# Designing a nanobody against a Desulfovibrionales nucleotidyltransferase

The target is a predicted nucleotidyltransferase from Desulfovibrionales, or possibly one domain of it: MKTEDMLHTIRQTLTDPDIRLAILFGSQTSGKTHAGSDADVALALNVEMSPYRRGDLSARLSEALGCEVDVADLRTAQGEFLAQIILGGEVAVKRDTSLLAELAIRAMAYREDMRPMLLRALKDKVRRSLNG

The starting nanobody, numbered sequentially rather than by an antibody scheme, is: QVQLVESGGGLAQAGGSLRLSCAASGRTSSINAMAWFRQPPGKEREFVAAGTTSGPTTYYADSVKGRFTISRDNAKNTVYLQMNSLKPEDTAVYYCAALRVTESSTKLFDFYWGQGTQVTVSS

Computed backbone of the complex, before any changes:
């Protein structure tokens, strides 16, 4: 399943009004997809996600996408994990742009402290793409 | 697009106060957050404070919590950084930043940076 098809399916599955953000991240956003590959989706609800709600949303997304979907809570994500989601992910649901901006500032603040390492990683990614 | 101009920097003594301003002009209605960063001498740029334009949410680096306060005047499209209890380690060039959430799914954010204002704190 292509990334744009996954984003469309996620958007159609996640119609609950308390779901404010949904971001597809990890191996799916790197362009590497395989049959039976896990997908990673980060969500922000109106409040911190309960274990029951996380399990329910993971099951609904797994059924809709036809693969195992791991769900992360954006409200508790921090550091490199948050930065990976926000700076490397693709947005399916964007119902709270203020929250998304808040998370972006936190991710950028973390990555600015690590800027030399980030610039080196980006250069390696571009070099690999050009040589491939 | 968006231009940011910082002011209010200068020389302060340890324990003193300064207030920085950052005026935004251009397409300011699309700005979702504003932030302050700083670059100490010989060090990388680091986060100081940020706030969203549409709500009360603010964030501070641990090193400035309780001493610095970010605030905003929506009518003037201006963000402020009130810096109290200044320390020599607060010496840096302070940069204002503005963030816009794009409509694109592939590029989520645009960032705009000011030219910076020098803050020097002597002992």

All structures and binding effects described here are computed, not measured.

## The CDR3 loop

What happens when the binder's Ser105 changes to Gly? Computed binding stays about level, so the starting design remains the baseline. Serine only grazes the target's Glu90 and Val91, and glycine still brushes Val91, suggesting that the side chain contributes little.

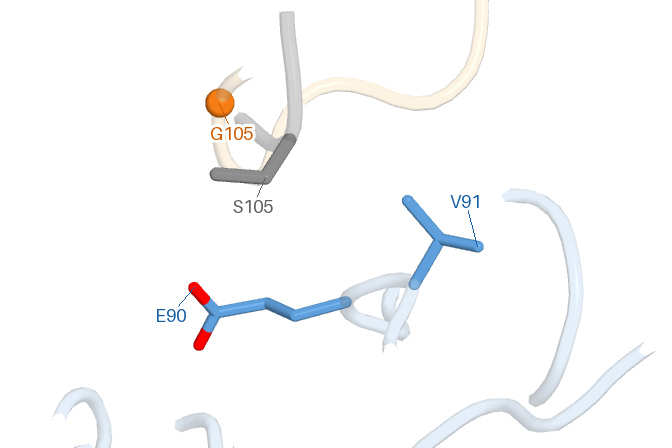
Ser105 to Gly, with the old residue in gray, the new in orange and the target's Glu90 and Val91 in blue. Each close-up shows one of several predicted models, with close polar atoms joined by dashes; the discussion ignores those that don't recur across predictions.

Does changing Phe111 to Ile matter? It is predicted to be harmless but no help, and is not kept. The ring rests on the target's Met108, which isoleucine hardly reaches. The binder's Phe37 picks up that contact, perhaps compensating.

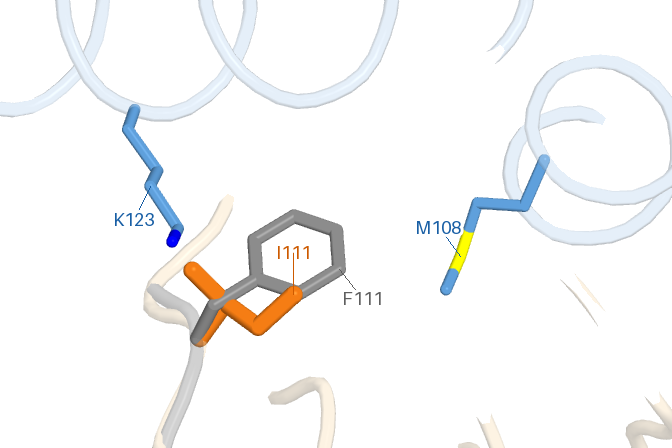
Phe111 to Ile with target Met108 and Lys123, the old binder overlaid on the new pose.

How about the binder's Leu108 to Met? This design comes out ahead in the prediction and becomes the baseline. Leucine lies against the target's Val91, while methionine also reaches Ile23, Gly89 and Leu100. Its longer, unbranched chain probably fits this largely hydrophobic patch more fully.

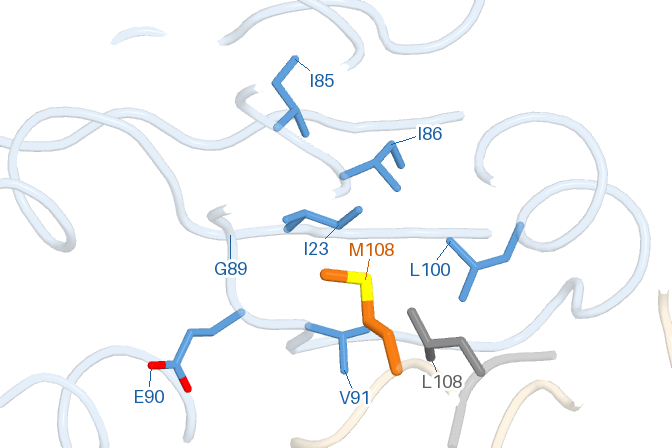
Leu108 to Met among target Ile23, Ile85, Ile86, Gly89, Glu90, Val91 and Leu100.

What does Ser105 to Asn do? Predicted binding hardly moves, and serine stays. Asparagine settles against the target's Arg11, replacing faint contacts with Arg11, Val91 and Ala92. As with glycine, side-chain identity seems to matter little here.

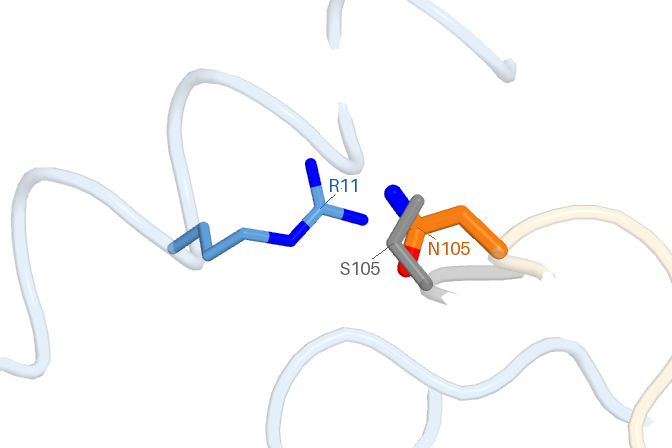
Ser105 to Asn with target Arg11.

## CDR2 and the start of CDR3

What if CDR2 takes both Ala50 to Leu and Thr57 to His? Computed binding goes down sharply, and neither is kept. In the baseline, Ala50 touches the target's Ile105 and Thr57 its Glu102; after the changes, the binder cannot be placed reliably. Larger residues may crowd this target helix, though the pair does not reveal which is responsible.

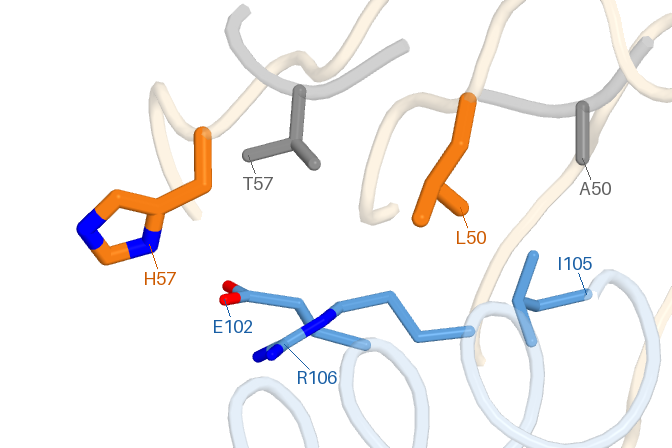
Ala50 to Leu and Thr57 to His with target Glu102, Ile105 and Arg106.

How does Leu99 to Arg, at the start of CDR3, fare? The design is expected to be a much weaker binder and is dropped. Leucine lightly touches the target's Ala101, Ala104 and Met108, whereas arginine yields no trustworthy model of the complex. A long, charged side chain plausibly suits this nonpolar surface poorly.

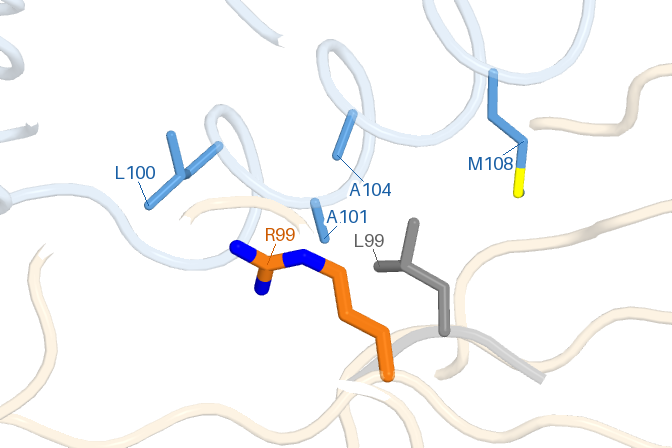
Leu99 to Arg with target Leu100, Ala101, Ala104 and Met108.

## Along CDR3

What comes of pairing Thr106 to Tyr with Phe111 to Leu? Together they are predicted to boost binding greatly, and both enter the baseline. Threonine only skims the target, but tyrosine lies against Glu4, Leu7, His8 and Arg11 of its first helix and against Ala92, and forms a backbone-to-backbone hydrogen bond with its Val91. The binder's Leu111 gives up phenylalanine's contacts with target Met108 and Leu118, while Ser105 replaces Ser104 in a backbone hydrogen bond to target Lys94. The broad tyrosine ring looks like the likelier source of the gain, but neither change is tested alone.

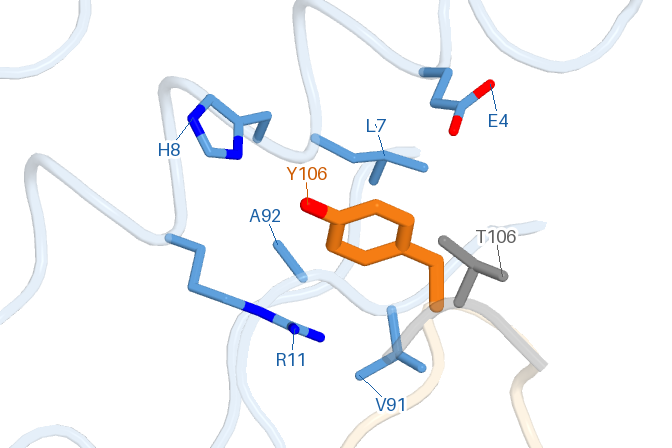
Thr106 to Tyr with target Glu4, Leu7, His8, Arg11, Val91 and Ala92.

And Glu103 to Arg together with Asp110 to Ala? This design comes out far behind in the prediction and is set aside. Position 103 meets the target only lightly before and after, and position 110 has no lasting contact either way. However, the binder's Ser105 loses its backbone hydrogen bond to target Lys94. Arginine may be unwelcome near the target's positive Lys94 and Arg95, or removing aspartate may disturb the loop; the effects cannot be separated.

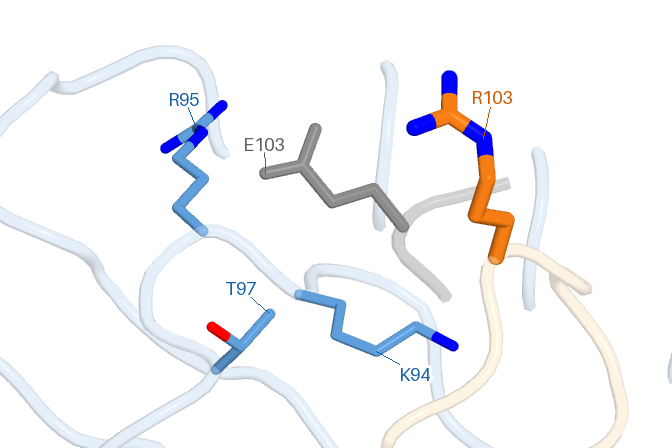
Glu103 to Arg with target Lys94, Arg95 and Thr97.

Does Lys107 to Arg make a difference? It is predicted to be very harmful, so lysine stays. Arginine gains a salt bridge to the target's Asp124 and, like lysine, sits near its positive Arg128. Yet binder positions 105 and 107 both lose their backbone hydrogen bonds to target Lys94. The new ion pair apparently cannot make up for that loss.

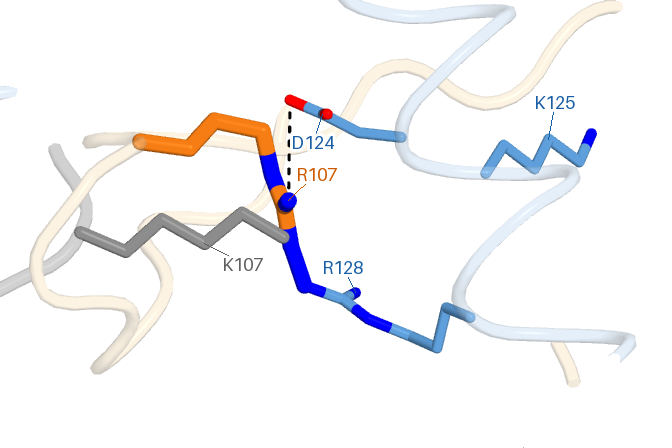
Lys107 to Arg with target Asp124, Lys125 and Arg128.

## CDR1 and the neighboring part of CDR3

What is the effect of Asn32 to Pro in CDR1? Computed binding is essentially unchanged, and the baseline stands. Both residues rest on the target's Ala101, a contact that seems not to need asparagine's polar group.

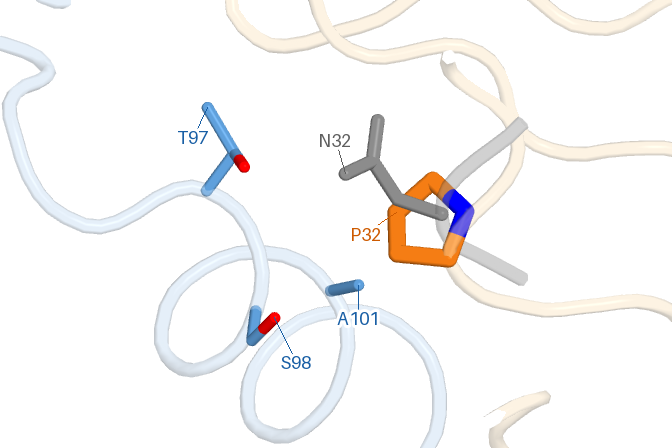
Asn32 to Pro with target Thr97, Ser98 and Ala101.

How about Val101 to Ile in CDR3? Computed binding goes up, and isoleucine is carried forward. It retains valine's contacts with the target's Lys94, Thr97 and Leu100 and adds Ala101. That alanine also gains the binder's Thr52 as a partner while losing Leu99. The extra carbon probably fills a small gap while preserving valine's branched shape.

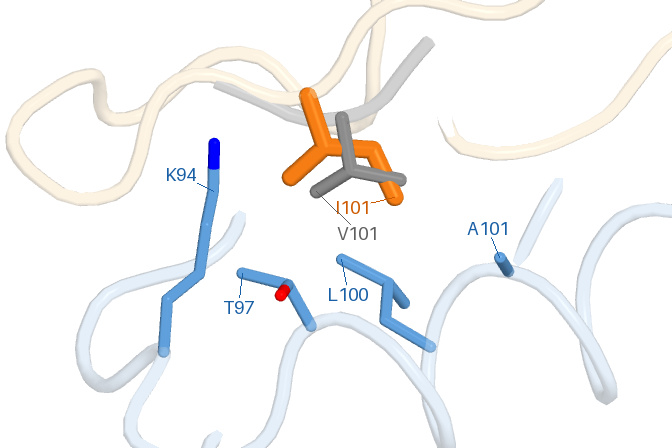
Val101 to Ile with target Lys94, Thr97, Leu100 and Ala101.

What follows from changing the adjacent Arg100 to Tyr? The design is expected to be a stronger binder and becomes the baseline. Neither residue touches the target consistently, so the contacts do not explain the gain.

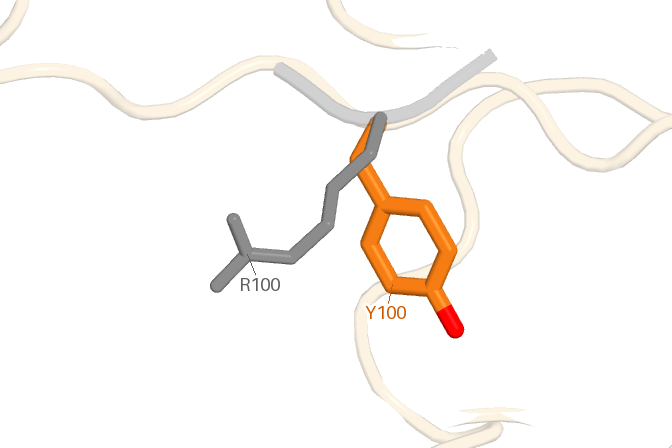
Arg100 to Tyr, with no target residue near enough to draw.

## Across CDR2 and CDR3

Does Thr57 to Ser in CDR2 shift anything? The prediction is about even, and threonine stays. Serine keeps the contact with target Glu102 and adds a hydrogen bond to it, as does the binder's Tyr59, which loses touch with target Ala109. Such bonds compete with water, which may be why they bring no clear benefit.

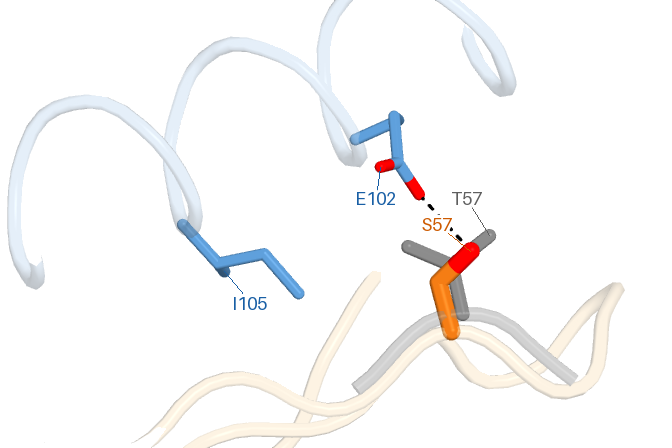
Thr57 to Ser with target Glu102 and Ile105.

What about Tyr59 to Lys? It is predicted to be harmless, without a gain, and is not adopted. Tyrosine covers the target's Ile105, Arg106 and Ala109, and lysine keeps all but Ala109. Its long carbon chain may partly stand in for the ring, while the binder's Glu46 and Phe47 gain contacts with target Glu112.

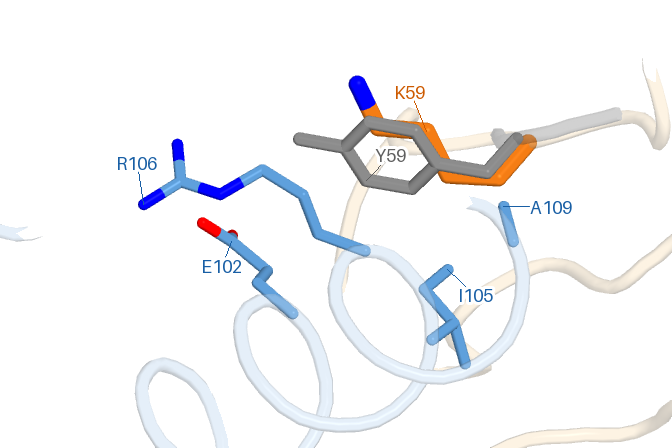
Tyr59 to Lys with target Glu102, Ile105, Arg106 and Ala109.

How does Phe109 to Tyr in CDR3 turn out? Computed binding holds steady, leaving the baseline as it is. Either ring sits against the target's Ala104 and Met108, so the added hydroxyl appears to offer little.

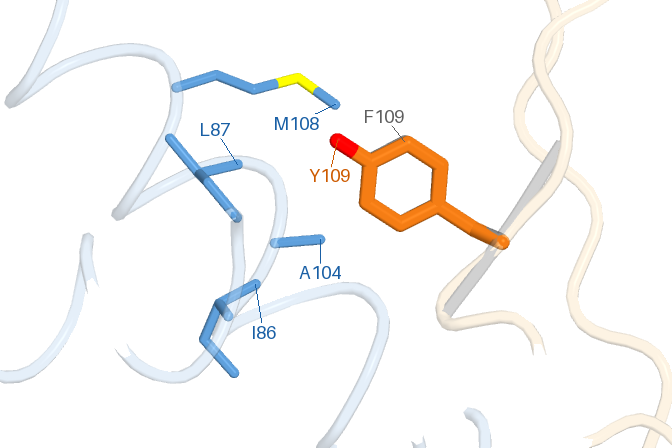
Phe109 to Tyr with target Ile86, Leu87, Ala104 and Met108.

What if Glu103 to Tyr is combined with Lys107 to Ile? The pair is predicted to diminish binding greatly and is discarded. Position 103 loses its contact with target Thr97, position 107 loses its backbone hydrogen bond to target Lys94, and both new residues merely graze that lysine. The binder's Ser104 also loses its backbone hydrogen bond to target Arg11. This suggests a poorly seated loop, though neither change can be blamed alone.

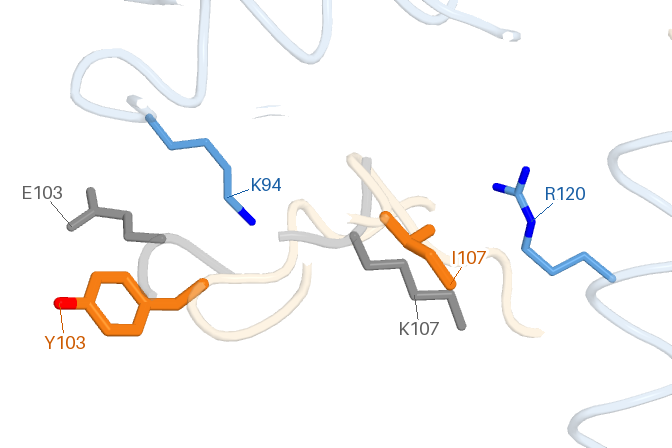
Lys107 to Ile and Glu103 to Tyr with target Lys94 and Arg120, the old binder overlaid on the new pose.

What does Ala50 to Phe do in CDR2? It comes out behind in the prediction, so alanine stays. The ring keeps the contact with target Ile105 and reaches Met108, but the binder's Phe47 loses that methionine and its Thr52 loses target Ala101. Bulk here may displace neighbors, which would also fit the earlier design containing Leu50.

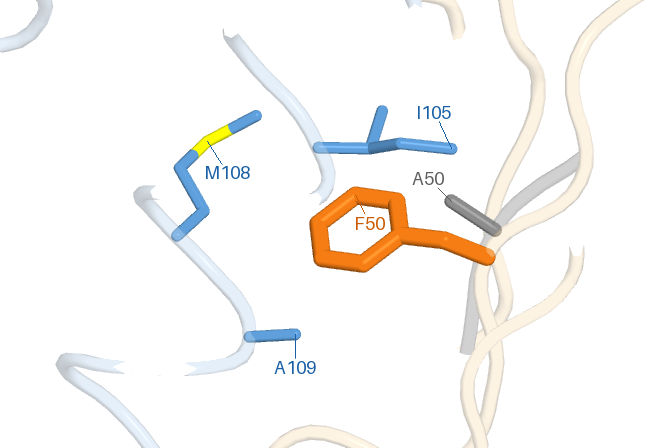
Ala50 to Phe with target Ile105, Met108 and Ala109.

## The whole interface

The best design overall carries Arg100 to Tyr, Val101 to Ile, Thr106 to Tyr, Leu108 to Met and Phe111 to Leu. Its interface is confidently modelled, and it is expected to be a much stronger binder than the starting nanobody.

Its sequence is: QVQLVESGGGLAQAGGSLRLSCAASGRTSSINAMAWFRQPPGKEREFVAAGTTSGPTTYYADSVKGRFTISRDNAKNTVYLQMNSLKPEDTAVYYCAALYITESSYKMFDLYWGQGTQVTVSS

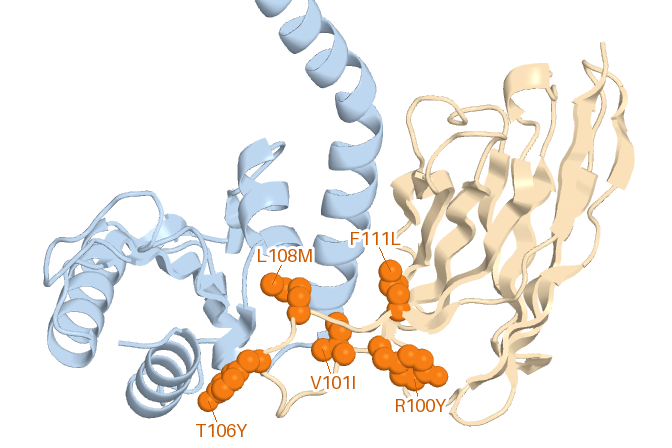
The final complex, with the target in pale blue, the binder in pale orange and the changed side chains as orange spheres.

The predictions favor a CDR3 with well-fitted hydrophobic and aromatic side chains. These are isoleucine at 101 against the target's Thr97, Leu100 and Ala101, flexible methionine at 108 in the patch around the target's Ile23 and Val91, and probably tyrosine at 106 along its first helix. Tyrosine is also preferred to arginine at binder position 100, for unclear reasons. Backbone hydrogen bonds link the binder's Thr102, Ser105 and Lys107 to target Lys94 and appear worth preserving.

Along the target helix bearing Ile105, the predictions favor a small residue at binder position 50, with Phe47 and an aromatic ring at 109 providing nonpolar contact. Binder positions 32, 57, 59, 105 and 111 tolerate the substitutions tried singly. The predictions argue against bulk at 50 and arginine at 99 or 107, and, less certainly because the changes come in pairs, against replacing the binder's acidic Glu103 and Asp110.